Biochemist: The target is a YlbF family regulator from Alkalispirochaeta, possibly just one domain of it. The site is mostly helical, with greasy side chains scattered among charged and polar ones. How does a nanobody cover the grease without stranding polar groups?

Target: MTQELQQATEDLARALEQEELVREYQDASREFQENRELLTLRQEYTRLAQALHNKQIDGTLTQEDITGIRSLQSEMQNHPAMKSFLEVREKTVELLSATTHSISQVVGFDFSATAAPPSSCCG

Starting nanobody: QVQLQESGGGLVQAGGSLRLSCAASGSGFTIDYMGWYRQAPGKEREFVAGIKSDGSTKYADSVKGRFTISRDNDTVYLQMNSLKPEDTAVYYCAAWVTYPDLGGLRFPYWGQGTQVTVSS

Computed backbone of the complex, before any changes:
Amino acid sequence: MTQELQQATEDLARALEQEELVREYQDASREFQENRELLTLRQEYTRLAQALHNKQIDGTLTQEDITGIRSLQSEMQNHPAMKSFLEVREKTVELLSATTHSISQVVGFDFSATAAPPSSCCG
Amino acid sequence: QVQLQESGGGLVQAGGSLRLSCAASGSGFTIDYMGWYRQAPGKEREFVAGIKSDGSTKYADSVKGRFTISRDNDTVYLQMNSLKPEDTAVYYCAAWVTYPDLGGLRFPYWGQGTQVTVSS
Repeated sequence: MTQELQQATEDLARALEQEELVREYQDASREFQENRELLTLRQEYTRLAQALHNKQIDGTLTQEDITGIRSLQSEMQNHPAMKSFLEVREKTVELLSATTHSISQVVGFDFSATAAPPSSCCG
Repeated sequence: QVQLQESGGGLVQAGGSLRLSCAASGSGFTIDYMGWYRQAPGKEREFVAGIKSDGSTKYADSVKGRFTISRDNDTVYLQMNSLKPEDTAVYYCAAWVTYPDLGGLRFPYWGQGTQVTVSS
């Protein structure tokens, strides 16, 4: 990587770091991860989701199972810390997508897709 | 957020074929599993077919040999051959979605459903 490209990359990173939205994302992510009430809901949800995912894979998922997980999912998603994080997340994804789109327009190929590591989408 | 859109339902005579599609839209997630359920009038929703991200499939006994599930990225298909009147139902697409930046939480999503009617 040339010294000029390295400097430009660092300049972009500093510009992103200075965006208020990026700082809001970091703060909201921390609150999402550390909120005690939300941690309890996430643990309960994760256990239920794993059990029901197994039932879906083996074809035994029932309507009662679906209703139960939707209720708990709704309670978690309506938690203030969760709602706050999801709102900031959506705006952050838009900012980052616009940034990578601008790069792609200049270089003439899909920048983010080309730089992505191999995924397990086909495996 | 993830949105699932089914298409391809309709009216067909017994012995006929239909192909259902379901596309998942949105960004910032991966899809571990996609599948199909159906609900006939007055009955409970039942499993039809499912496909995992590794390509492995599972079918309800009532549709084996007649239905084929396949997947292309975030779109799942159900090829339905040799249709019978008892296949008449609303068919629902299902997906299990993982959000890596939400601590790896998995959420199930369901489509609005598409009507399949098989006349005798």

Structural biologist: Every structure and outcome here is predicted, and none is measured. Numbering runs sequentially along each chain, without antibody conventions. Changes are always in the binder, and each mutant is made from and compared with the incumbent, the best design so far.

Biochemist: Take Ser27→Met in CDR1, Lys58→Ser in CDR2 and Trp96→Ile in CDR3.

Structural biologist: The mutant ranks worse, and its placement is too uncertain to read. Binder Trp96 normally lies against target Ala49, Leu52, His53 and Ile69 and hydrogen-bonds to Gln56. Isoleucine lacks that breadth and donor, a plausible cause, though the other changes may contribute.

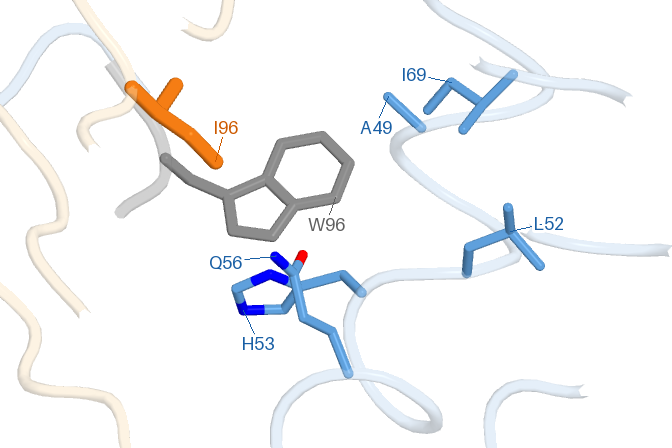
Trp96→Ile by target Leu52, His53 and Gln56, with the old side chain gray, the new orange and target residues blue. Each close-up shows one of several predicted models, with close polar atoms joined by dashes; the text counts only contacts that most of the models share.

Biochemist: What about Leu102→Met and Arg106→Met, both in CDR3?

Structural biologist: They rank better and are carried forward. Binder Met102 keeps leucine's contacts with target Phe32, Phe85 and Leu86 and also reaches Arg89. Binder Met106 trades a hydrogen bond to target His53 for packing against it and Gln50. Flexible nonpolar chains may suit both spots.

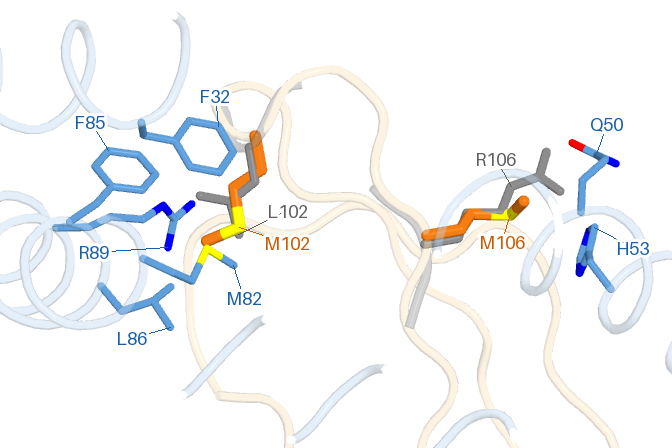
Leu102→Met and Arg106→Met with target Phe32, His53, Phe85 and Arg89.

Biochemist: Asp32→Ile in CDR1, with Met106→Leu?

Structural biologist: Better again, making a new incumbent. Aspartate had no steady partner, whereas binder Ile32 meets target His53. Binder Leu106 leaves target Gln50 but retains His53 and a backbone hydrogen bond to Tyr45. Nonpolar cover around the histidine may be the benefit.

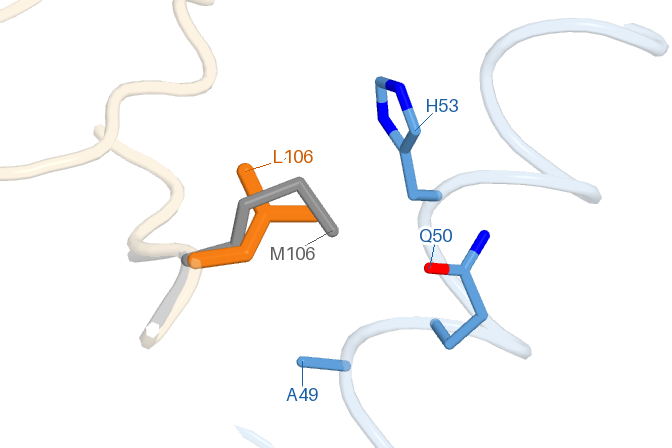
Met106→Leu beside target Ala49, Gln50 and His53.

Biochemist: Tyr33→Leu, Ile51→Tyr and Leu105→Ile, one in each CDR?

Structural biologist: That ranks far worse. Binder Leu33 loses tyrosine's contact with target Ile57 and its hydrogen bond to the Gln56 backbone. Binder Ile105, branching nearer the backbone, loses target Met76, and binder Tyr51 only grazes target Cys122. The blame can't be divided.

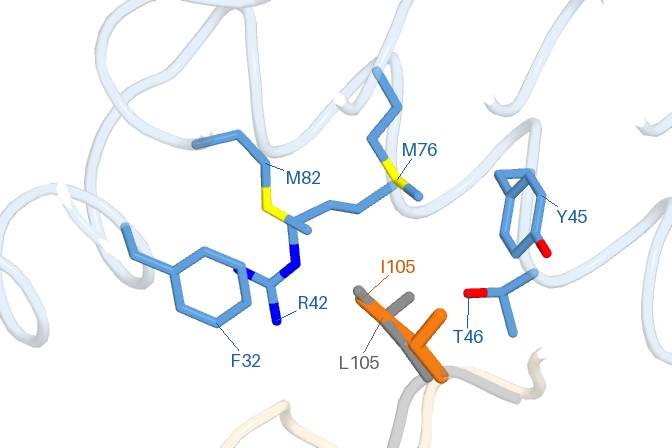
Leu105→Ile among target Phe32, Arg42, Tyr45 and Met76.

Biochemist: Lys52→Glu in CDR2 and Tyr99→Leu in CDR3?

Structural biologist: The pair ranks worse. Binder Glu52 sits closer against target Ile57, and binder Leu99 still meets target Arg89. Leucine offers arginine no aromatic face, which might matter, but the contacts don't settle it.

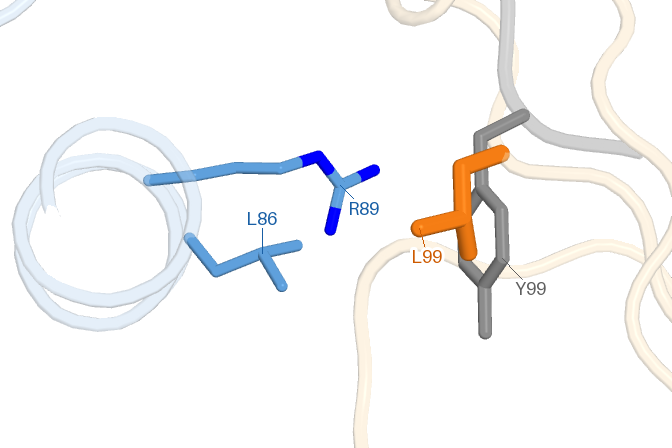
Tyr99→Leu near target Leu86 and Arg89.

Biochemist: Tyr33→Gly, with Pro108→Leu in CDR3?

Structural biologist: This also ranks worse. Glycine gives up the tyrosine's hold on target His53, Gln56 and Ile57. Binder Leu108 exchanges proline's contact with target Ile69 for a backbone hydrogen bond to Gln73, apparently insufficient compensation.

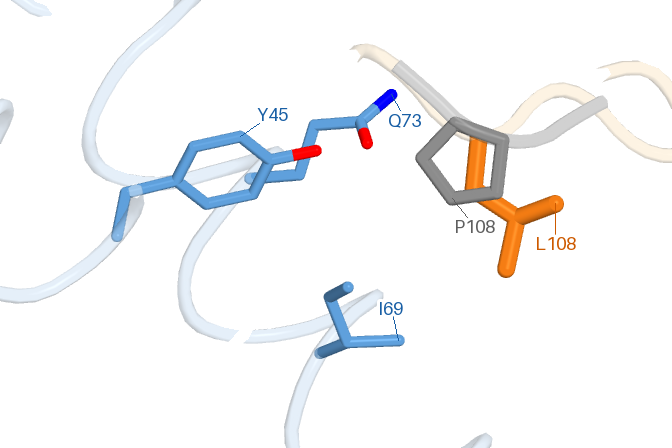
Pro108→Leu with target Tyr45, Ile69 and Gln73.

Biochemist: Ser53→Gln in CDR2 and Tyr99→Gly?

Structural biologist: The ranking is worse. Binder Gln53 reaches the target's terminal Gly123, but binder Gly99 scarcely meets target Arg89, and binder Ile32 leaves target His53. Touching a probably mobile tail may be poor recompense.

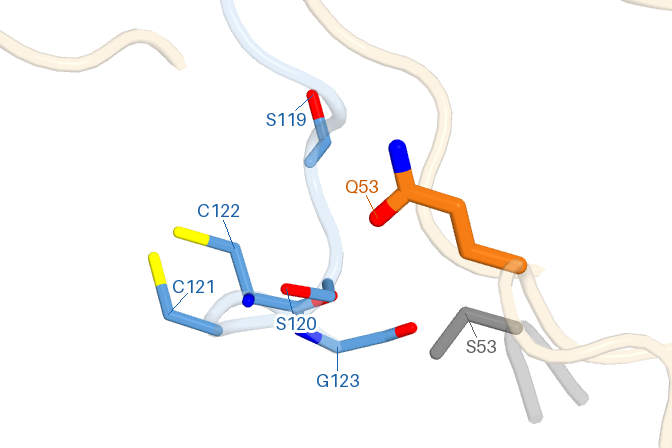
Ser53→Gln by the target's tail, Ser119 to Gly123.

Biochemist: Ser53→Tyr, with Phe107→Ile in CDR3?

Structural biologist: They rank about level, so the incumbent stays. Binder Tyr53 brushes target Cys121. Binder Ile107 loses the ring's contact with target Met76 and only skims nearby residues. The contacts don't explain why this costs so little.

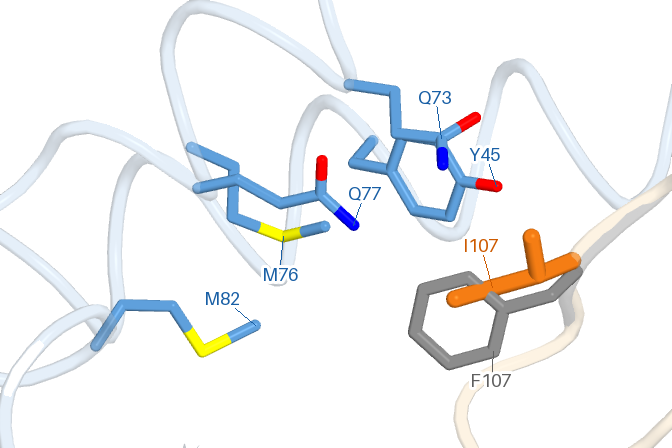
Phe107→Ile near target Tyr45, Gln73, Met76 and Gln77.

Biochemist: Thr30→Ser in CDR1, Tyr99→Phe and Met102→Leu?

Structural biologist: Conservative as they are, they rank worse. Binder position 30 makes no steady contact either way, and Phe99 still meets target Arg89. Binder Leu102 regains target Phe32 but loses Arg89. Methionine's reach or tyrosine's hydroxyl could be what is missed.

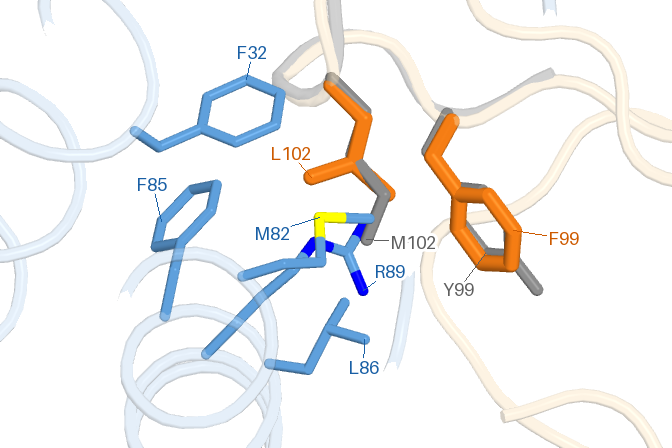
Met102→Leu and Tyr99→Phe with target Phe32, Phe85, Leu86 and Arg89.

Biochemist: Suppose Tyr33→Gly, Lys52→Glu and Pro108→Leu come together.

Structural biologist: That mutant ranks better and becomes the incumbent. Binder Glu52 hydrogen-bonds to target His53 and lies against Ile57, the binder Met34 backbone bonds to target Gln56, and binder Leu108 bonds to target Gln73. The same mutant without Glu52 ranks worse, so glutamate makes the difference here. With Tyr33 present it formed no such bond to the histidine, suggesting that glycine clears its way.

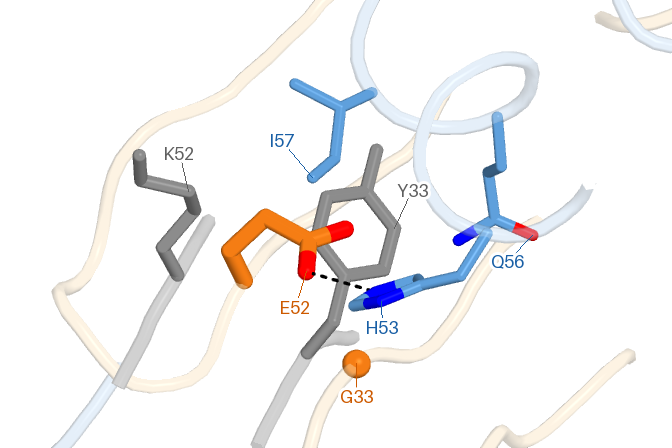
Tyr33→Gly and Lys52→Glu facing target His53, Gln56 and Ile57.

Biochemist: Ile51→Phe and Tyr99→Ser?

Structural biologist: Far worse. Binder Phe51 meets target Cys122, and binder Ser99 hydrogen-bonds to target Arg89 in place of the ring's packing. However, binder Ile32 and Met34 lose target His53 and Gln56. New contacts may come at the price of disturbing CDR1.

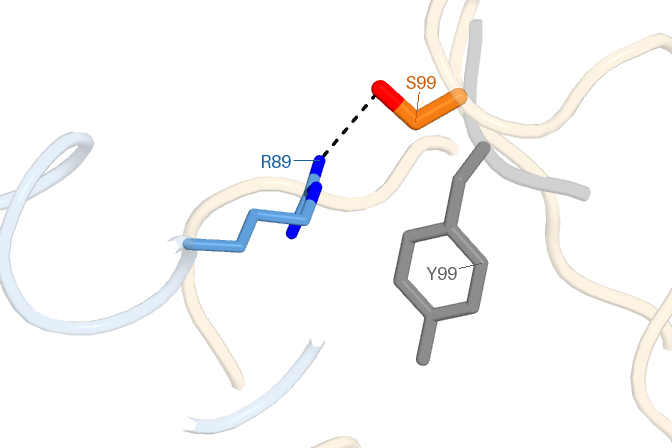
Tyr99→Ser beside target Arg89.

Biochemist: Ser27→Phe and Met34→Thr, both in CDR1?

Structural biologist: The ranking is essentially unchanged, and neither is kept. Binder Phe27 settles against target Val93 and Ser97, while binder Thr34 loses the backbone bond to target Gln56. Gain and loss may cancel.

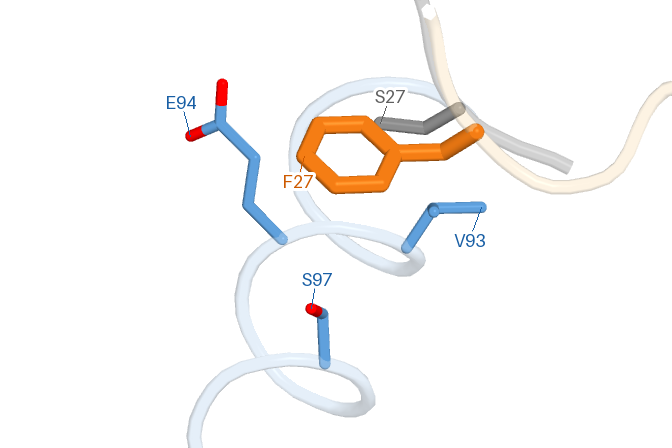
Ser27→Phe by target Val93, Glu94 and Ser97.

Biochemist: Tyr99→Arg and Leu106→Pro?

Structural biologist: Those rank far worse. Binder Arg99 puts positive charge beside target Arg89, which should repel it. Binder Pro106 keeps the backbone bond to target Tyr45 but leaves His53, and the contacts of binder Ile32 and Glu52 with that histidine also suffer.

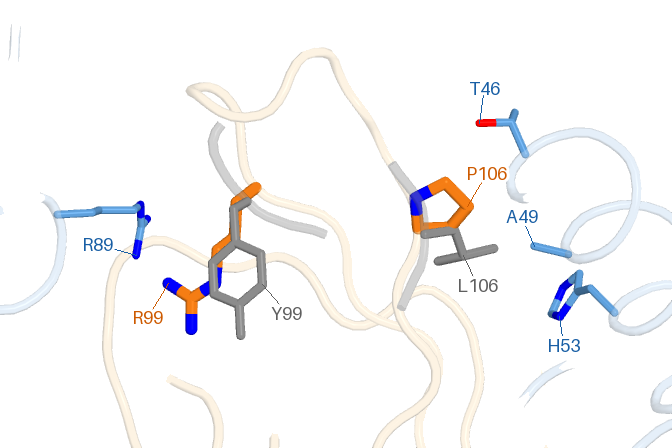
Leu106→Pro and Tyr99→Arg with target Ala49, His53 and Arg89.

Biochemist: Glu52→Lys, with Asp101→Gly in CDR3?

Structural biologist: This ranks far worse too. Binder Lys52 has no steady partner where glutamate held target His53 and Ile57. Binder Gly101 forfeits a salt bridge to target Arg89 and a hydrogen bond to Tyr25. Losing either carboxylate could be costly.

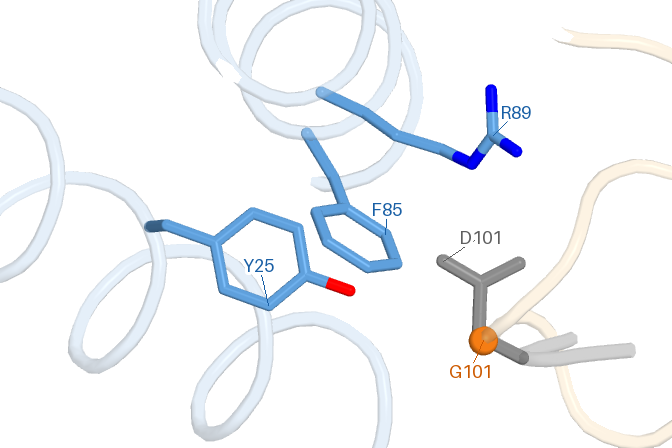
Asp101→Gly near target Tyr25, Phe85 and Arg89.

Biochemist: Asp101→Val and Leu105→Gln?

Structural biologist: The result is a worse rank. Binder Val101 touches target Arg89 but can neither pair with its charge nor bond to Tyr25. Binder Gln105 gains hydrogen bonds to target Arg42 and Thr46 while losing Phe32, which apparently doesn't make up the deficit.

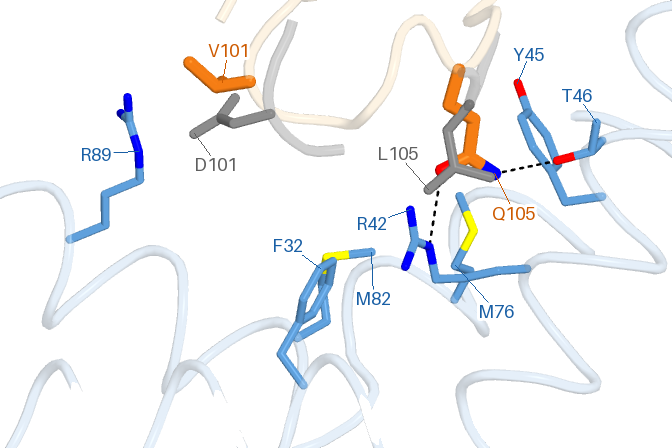
Leu105→Gln and Asp101→Val with target Phe32, Arg42, Thr46 and Arg89.

Biochemist: Ser53→Phe, plus Gly103→Asp and Leu108→Asn in CDR3?

Structural biologist: It ranks about the same and isn't kept. Binder Phe53 just grazes the target's tail. Binder Asp103 gains a salt bridge to target Arg42 and a hydrogen bond to Gln33, perhaps offset by lost packing nearby. Binder Asn108 keeps the bond to target Gln73, fitting an interaction made through backbone.

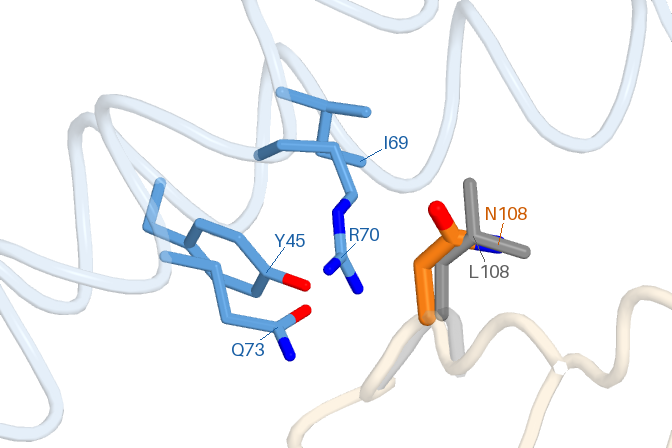
Leu108→Asn beside target Ile69, Arg70 and Gln73.

Biochemist: Glu52→Tyr, Ser53→Gly and Tyr99→Phe?

Structural biologist: That combination ranks far worse. Binder Tyr52 bonds to the target Gln56 backbone but abandons His53, and binder Met34 loses its own bond to Gln56. Binder Gly53 leaves the tail, while Phe99 stays against target Arg89. I suspect the missing glutamate, though it isn't isolated.

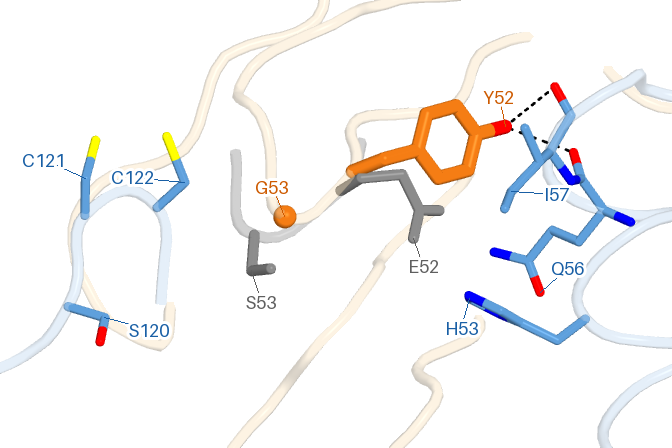
Glu52→Tyr and Ser53→Gly with target His53, Gln56, Ile57 and Cys121.

Biochemist: Ile32→Ser and Tyr99→Thr?

Structural biologist: The mutant ranks far worse. Binder Thr99 still meets target Arg89, but little Ser32 hardly reaches target His53, and binder Glu52 loses its packing there. Isoleucine may help organize that patch.

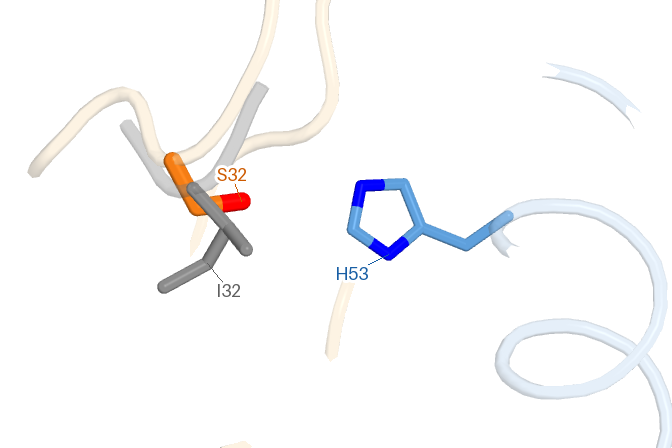
Ile32→Ser next to target His53.

Biochemist: Which design comes out on top?

Structural biologist: The one carrying Ile32, Gly33, Glu52, Met102, Leu106 and Leu108. It ranks far better than the start, with a confidently predicted interface.

Final nanobody: QVQLQESGGGLVQAGGSLRLSCAASGSGFTIIGMGWYRQAPGKEREFVAGIESDGSTKYADSVKGRFTISRDNDTVYLQMNSLKPEDTAVYYCAAWVTYPDMGGLLFLYWGQGTQVTVSS

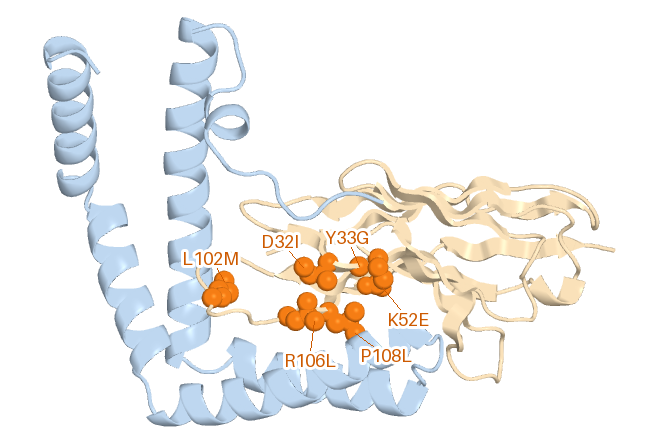
The whole final complex, target pale blue and binder pale orange, with side chains that differ from the start as orange spheres.

Biochemist: So what does this target want?

Structural biologist: The predictions favor surrounding target His53 with the binder's broad Trp96, nonpolar Ile32 and Leu106, and a carboxylate at 52, paired with glycine at 33. Around target Arg89 they favor acidic Asp101, aromatic Tyr99 and long, flexible Met102, which also covers target Phe32, Phe85 and Leu86. Binder Leu105 and Phe107 cover target Met76, and backbone bonds reach target Tyr45, Gln56 and Gln73.

They disfavor removing either carboxylate, shrinking binder Trp96 or Ile32, putting aromatics at 51, or placing positive charge beside target Arg89. Every mutant replacing binder Tyr99 ranks worse, and contacts with the target's tail bring no evident gain. Since the changes come in groups, these preferences are mostly inferences about combinations.